Nanobody variants against an actinomycete carrier domain

The surface this nanobody covers is mostly helical, with glutamates and an aspartate set among nonpolar side chains. It belongs to a carrier domain-containing protein from Actinomycetes.

Target sequence: MNASPENAPSADERVLAVLRRTTLEIVPEVAPNSFTPERTLSDLGCNSIDRAEIVTLTMEELDIAVPVHEFHQGMDIGTLAALMRKQL

Starting nanobody: QVQLQESGGGLVQAGGSLRLSCTTSGFTVSRFPLSWFRQAPGEEREFVGAIRKKDGSTDYADSVEGRFTISRDNAKNTFYLQMNSLKTEDTAVYYCARVRLFVRDLSSEENVLVWGQGTQVTVSS

Predicted complex (target, then binder):
């Protein structure tokens, strides 16, 4: 988790890394290079059930809680991550 | 990507024991529920048992309850099916299956997202 102080990932980078890994575990068809903050999970082929599972597992690993209904299908990945980061 | 590979099948005499392994890649075993199914020749695939993600609780088909035990080893990223007191009726191809996270019913094939390729268990009389 922690790197040296000069190379430690930001909270944004940490949230995105967990979110990306969780997405690939739940929807393995997602191309790893397609996971960018500007895209939505729907753009990557994730349906509403996938999205709920992805955000729930991500929040569980980060030990945070945001009501799942706050994660809308039209939110890009950067916005999803920002909602989670506010709880860190 | 996500893969499941069963191993440990083989020929065993009735009354014997066998342990099947389901080695996984592309996901962490503690984050997902897993079910075991089996299919005898000419029959539909049937539920054997399942292990839940959160508390590791297990549930089994009536035909195997008390004889089979599911467990997991997070360090090896592997699920197990311990089969004791085997009967000839247990002869089948056994499949491990990663199941949808948010379902109560782990026994339904409709909730399976990823299947293993299967391993043959043959119980001789």
């Amino acid at each position: 988790m922690n790197a040296s102080p000069e190379n430690a990932p930001s909270a944004d980078e940490r949230v995105l890394a967990v979110l990306r890994r969780t997405t690939l575990e739940i929807v393995p068809e997602v191309a790893p290079n397609s996971f960018t903050p500007e895209r939505t999970l729907s753009d990557l082929g994730c349906n509403s059930i996938d999205r709920a599972e992805i955000v729930t597992l991500t929040m569980e690993e980060l030990d945070i809680a945001v009501p799942v209904h706050e994660f809308h299908q039209g939110m890009d990945i950067g916005t999803l991550a920002a909602l989670m980061r506010k709880q860190l | 990507q996500v893969q499941l590979q069963e191993s440990g099948g083989g020929l065993v005499q009735a009354g014997g024991s066998l342990r099947l392994s389901c080695t996984t890649s592309g996901f962490t075993v503690s984050r997902f529920p897993l079910s075991w199914f089996r299919q005898a020749p000419g029959e539909e695939r049937e539920f054997v048992g399942a292990i839940r993600k959160k508390d590791g609780s297990t549930d089994y088909a009536d035909s195997v309850e008390g004889r089979f035990t599911i467990s997991r080893d997070n360090a090896k990223n592997t699920f197990y099916l311990q089969m004791n007191s085997l009967k000839t009726e247990d002869t089948a191809v056994y499949y491990c299956a990663r199941v949808r996270l948010f379902v109560r019913d782990l026994s339904s094939e409709e909730n399976v997202l990823v299947w293993g390729q299967g391993t043959q268990v043959t119980v001789s009389s």

Every structure and binding outcome here is predicted by computation, not measured. Numbering is sequential along each chain, and the binder's variable loops are called CDR1, CDR2 and CDR3.

In the binder's CDR3, R100 lies against target I49 and forms salt bridges with D50 and E53, while F102 rests on target A52, E53 and T56. Would you keep a design with R100→H and F102→R, or drop it?

Result: Drop it; predicted binding suffers. The complex cannot be modelled reliably. Lost charge pairing, lost nonpolar contact or both may be responsible.

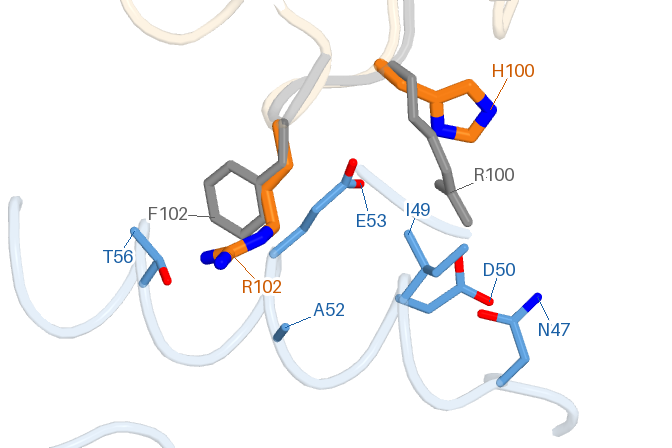
R100→H and F102→R near target I49, D50, A52, E53 and T56, with old side chains gray, new ones orange and target residues blue. Dashes in these pictures mark polar contacts in a single prediction; some don't hold up in repeat predictions, and the text doesn't count them.

The binder's R31, in CDR1, makes salt bridges to target E25 and E61, hydrogen-bonds to T22 and the L57 backbone, touches L57 and sits near the like-charged R21. What verdict would you give R31→K with R100→Q?

Result: Unfavourable; predicted binding goes down. The new contacts are uncertain. Glutamine has no charge, and lysine offers fewer hydrogen bonds than arginine, so either could contribute.

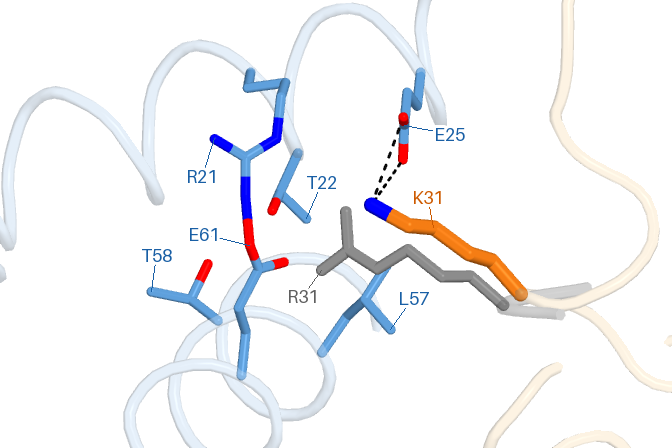
R31→K beside target R21, T22, E25, L57 and E61.

If you tried R31→V and R100→H at those same salt-bridging positions, what would you anticipate?

Result: A predicted decline. No dependable pose emerges, but valine and a mostly neutral histidine probably suit the acidic surface poorly.

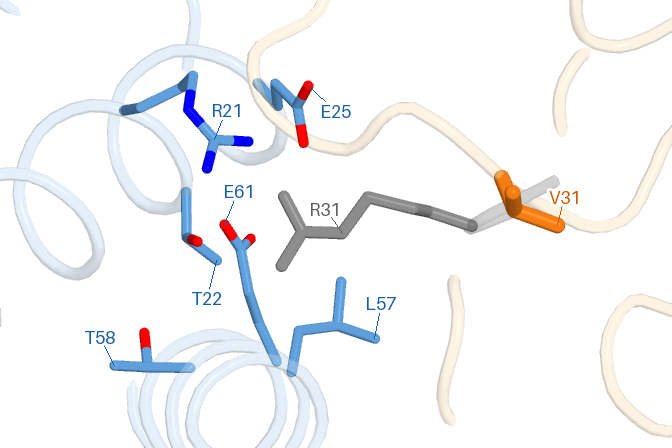
R31→V laid onto the earlier design's pose, near target T22, E25, L57 and E61.

R100→K shortens the side chain facing target D50 and E53, and F102→N replaces the ring on target A52 and T56 with an amide. Would you keep this design or drop it?

Result: Drop it; computed binding suffers. The binder's placement is unclear. Retaining the positive charge is not enough in this pair, though either mutation could be the cause.

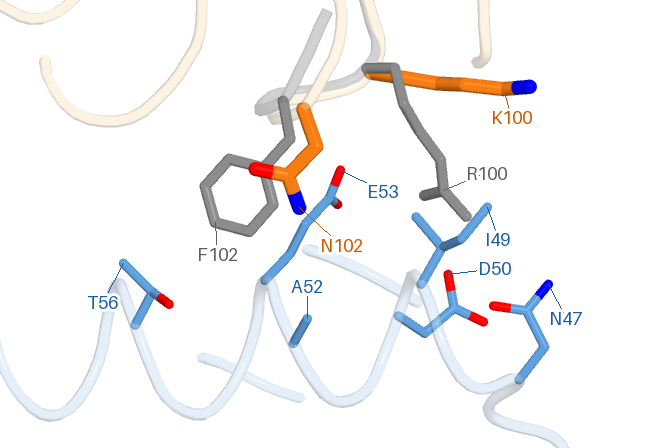
R100→K and F102→N laid onto the earlier design's pose, near target D50, A52, E53 and T56.

In CDR2, binder K53 touches target L57 and pairs with E60. What verdict would you give K53→R together with F102→L, which trades the CDR3 ring for a branched side chain?

Result: Favourable; predicted binding goes up, making this the best design so far. R53 keeps the E60 salt bridge without touching L57, and binder K54 now pairs with E60 too. L102 meets target A52 and E53 but not T56. Better charge pairing or an easier fit for leucine could explain the gain, and both mutations carry forward.

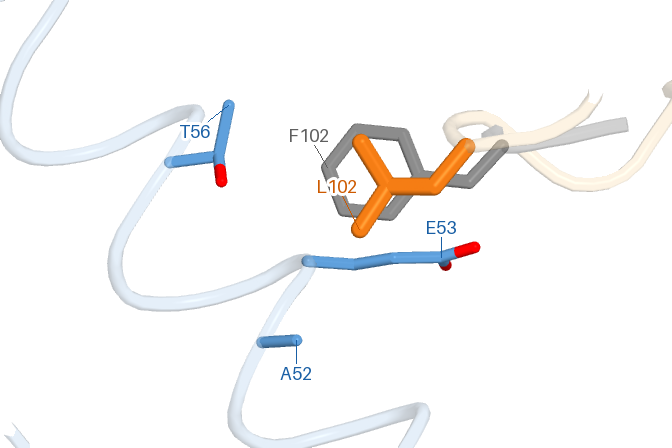
F102→L against target A52, E53 and T56.

Binder T28, in CDR1, hydrogen-bonds through its backbone to target E25. If you tried T28→M, what would you anticipate?

Result: Essentially no predicted change, so T28 stays. Methionine only grazes E25, and binder F27 loses its contact with that residue, suggesting some tolerance in this stretch of the loop.

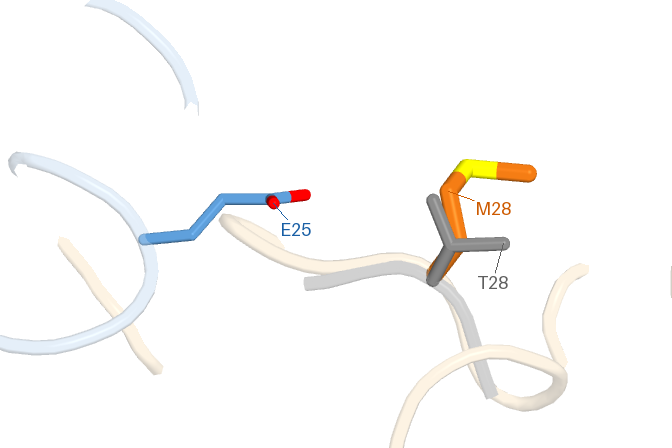
T28→M beside target E25.

Also in CDR1, G26 just brushes target E25, while R31 pairs with target E25 and E61. Would you keep G26→Y with R31→V, or drop it?

Result: Drop it; modelled binding suffers. The structure is too uncertain to read contacts from. Losing the arginine's salt bridges is a plausible cause, though tyrosine might also crowd the loop.

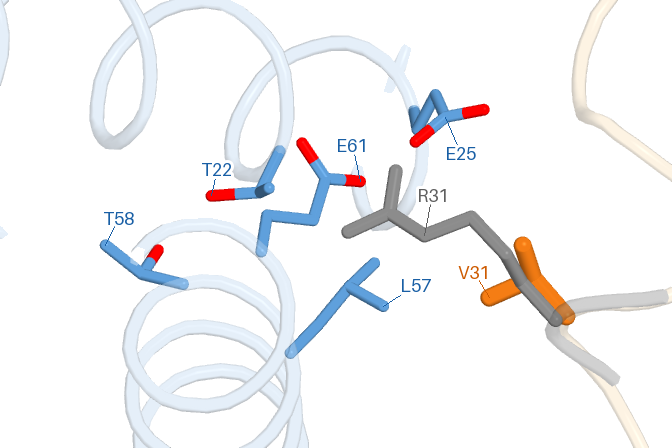
R31→V near target T22, E25, L57 and E61.

Binder S107, in CDR3, has no lasting contact with the target. What verdict would you give S107→Y?

Result: Neutral; predicted binding is flat, and S107 stays. Tyrosine finds no steady partner either, probably because the position lies too far from the target.

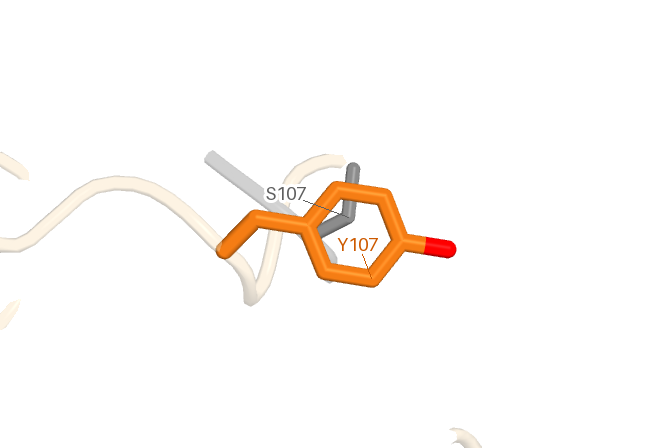
S107→Y, with no target residue close enough to draw.

In the best design so far, CDR2 residue R53 forms a salt bridge with target E60. If you tried R53→G, what would you anticipate?

Result: A decline in predicted binding. Glycine makes no stable contact, and binder R100 no longer packs against target E53. The missing salt bridge is the likeliest reason, perhaps along with a looser loop.

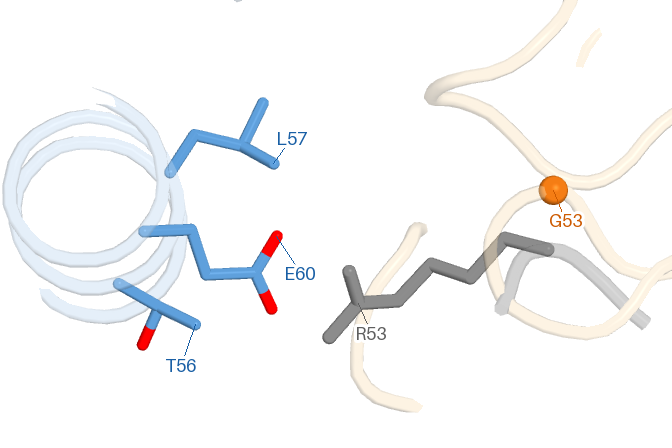
R53→G near target T56, L57 and E60.

Binder R31 pairs with target E25 and E61, and binder R100 with target D50 and E53. Would you keep R31→N with R100→M, or drop it?

Result: Drop it; binding is expected to suffer. The modelled arrangement is unreliable, but neither new side chain can form a salt bridge, which may account for the loss.

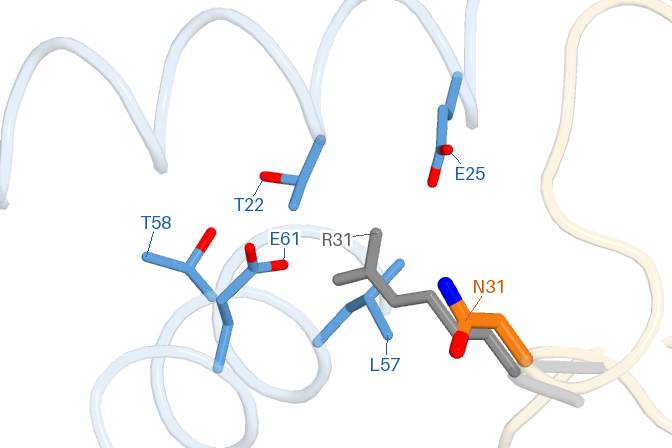
R31→N near target T22, E25, L57 and E61.

Neither L34 in the binder's CDR1 nor L113 in its CDR3 touches the target consistently. What verdict would you give L34→F with L113→N?

Result: Favourable; computed binding goes up, and both mutations join the best design so far. Neither new residue makes steady contact, so the contacts do not explain the gain. An indirect effect on loop shape is possible.

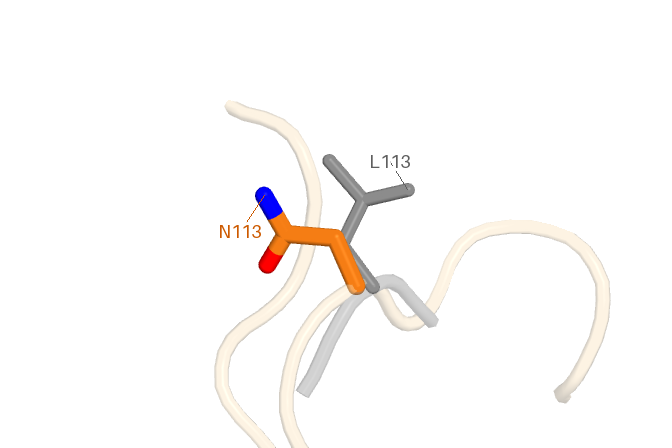
L113→N, with no target residue near enough to show.

Binder G26 skims target E25, and binder L102 sits against target A52 and E53. If you tried G26→K and L102→R, what would you anticipate?

Result: A large predicted decline. R102 now touches target V68, while binder K26 and framework Q3 meet target P28 in place of framework V2. Binder R100 loses its salt bridges to target D50 and E53. The added positive side chains seem to rearrange the interface at the expense of existing charge pairs.

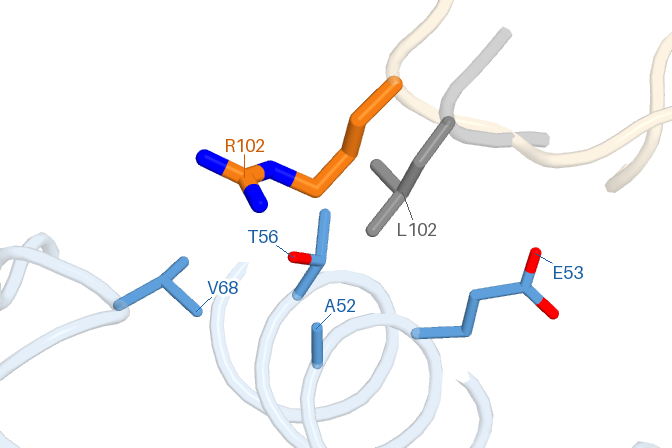
L102→R with target A52, E53, T56 and V68.

Binder R31 engages target T22, E25, L57 and E61, while binder R53 pairs with target E60. Would you keep R31→P with R53→H, or drop it?

Result: Drop it; predicted binding suffers badly. No trustworthy pose is found. Charge pairing probably weakens in both loops, and proline may also distort CDR1.

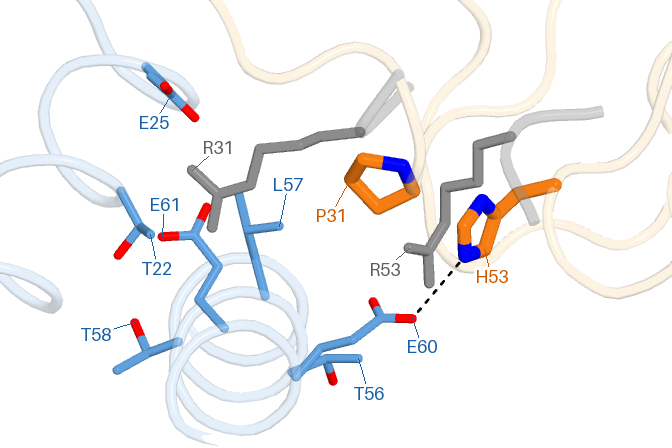
R31→P and R53→H near target E25, L57, E60 and E61.

At the base of CDR3, binder R98 hydrogen-bonds to the backbone of target E25, whose side chain pairs with binder R31. What verdict would you give R31→T with R98→F?

Result: Strongly unfavourable; predicted binding falls steeply. The new contacts cannot be assigned. Threonine lacks the charge and phenylalanine's ring cannot donate the hydrogen bond, so the hold around E25 probably weakens.

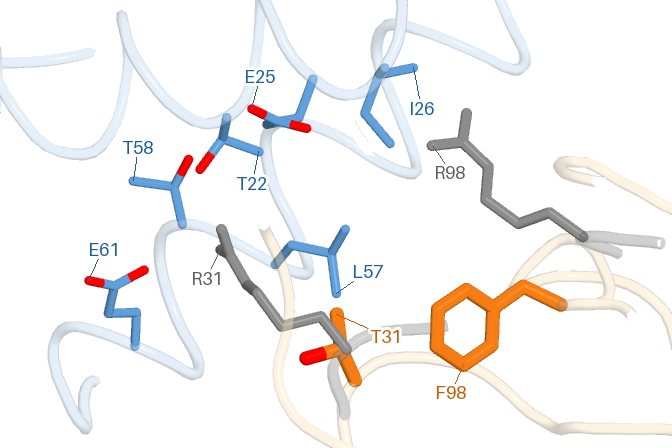
R31→T and R98→F near target T22, E25, I26, L57 and E61.

Binder R100 lies along target I49 and E53 and pairs with D50 and E53. If you tried R100→G alone, what would you anticipate?

Result: A decline in modelled binding. Glycine scarcely reaches E53, and the salt bridges and I49 contact are gone. This suggests that arginine's reach and charge suit the site.

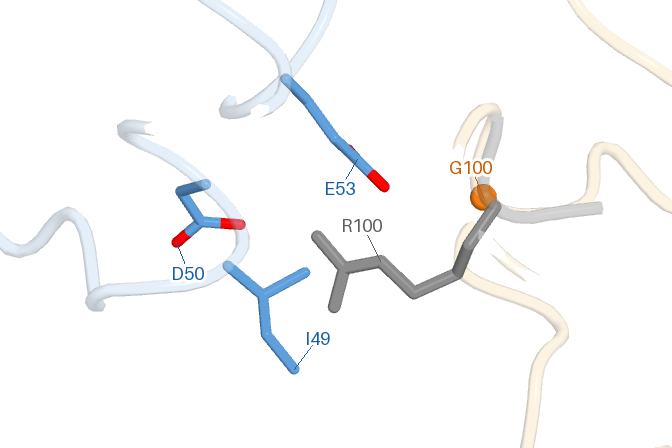
R100→G beside target I49, D50 and E53.

Next door in CDR3, L101 rests on target E53 and L57, and its backbone hydrogen-bonds to E53. Would you keep L101→V or drop it?

Result: Keep it; predicted binding improves. Valine makes the same contacts, so they do not account for the difference. Its compact, branched side chain may fit more easily or steady the loop.

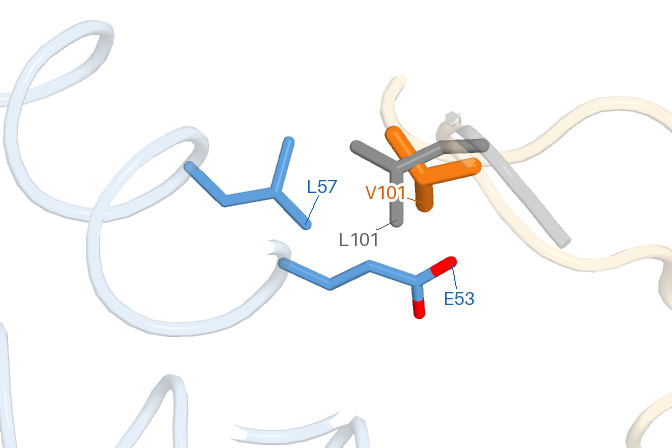
L101→V against target E53 and L57.

The best design overall carries L34→F, K53→R, L101→V, F102→L and L113→N. It is predicted to bind far better than the start, and its interface is modelled with confidence.

Final sequence: QVQLQESGGGLVQAGGSLRLSCTTSGFTVSRFPFSWFRQAPGEEREFVGAIRRKDGSTDYADSVEGRFTISRDNAKNTFYLQMNSLKTEDTAVYYCARVRVLVRDLSSEENVNVWGQGTQVTVSS

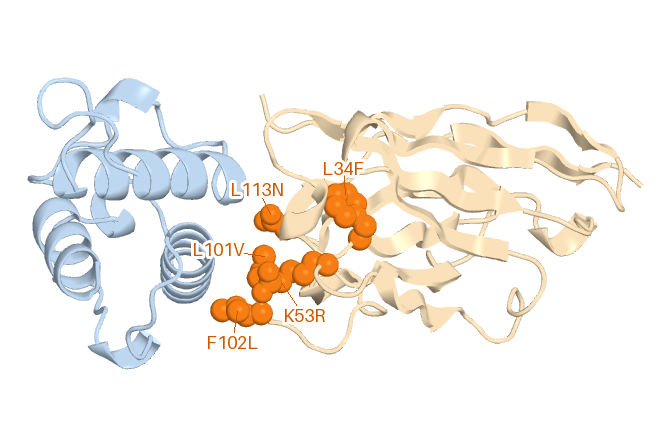
The whole final complex, with the target pale blue, the binder pale orange and side chains that differ from the start as orange spheres.

What does this target want from a binder? The predictions favour long, positive side chains placed opposite its acids: binder R100 at target D50 and E53, binder R53 and K54 at target E60, and binder R31 at target E25 and E61, with binder R98 reaching the E25 backbone. Single mutations support R53 and R100, whereas R31 and R98 change only alongside other positions, so their individual worth is less certain.

At binder positions 101 and 102, the predictions favour modest nonpolar side chains, valine and leucine, over target A52, E53, T56 and L57, though only valine's benefit is isolated. Away from the interface, they favour binder F34 and N113 as a pair. They argue against replacing the interface arginines, and against adding positive charge regardless of position, as with lysine at 26 combined with arginine at 102.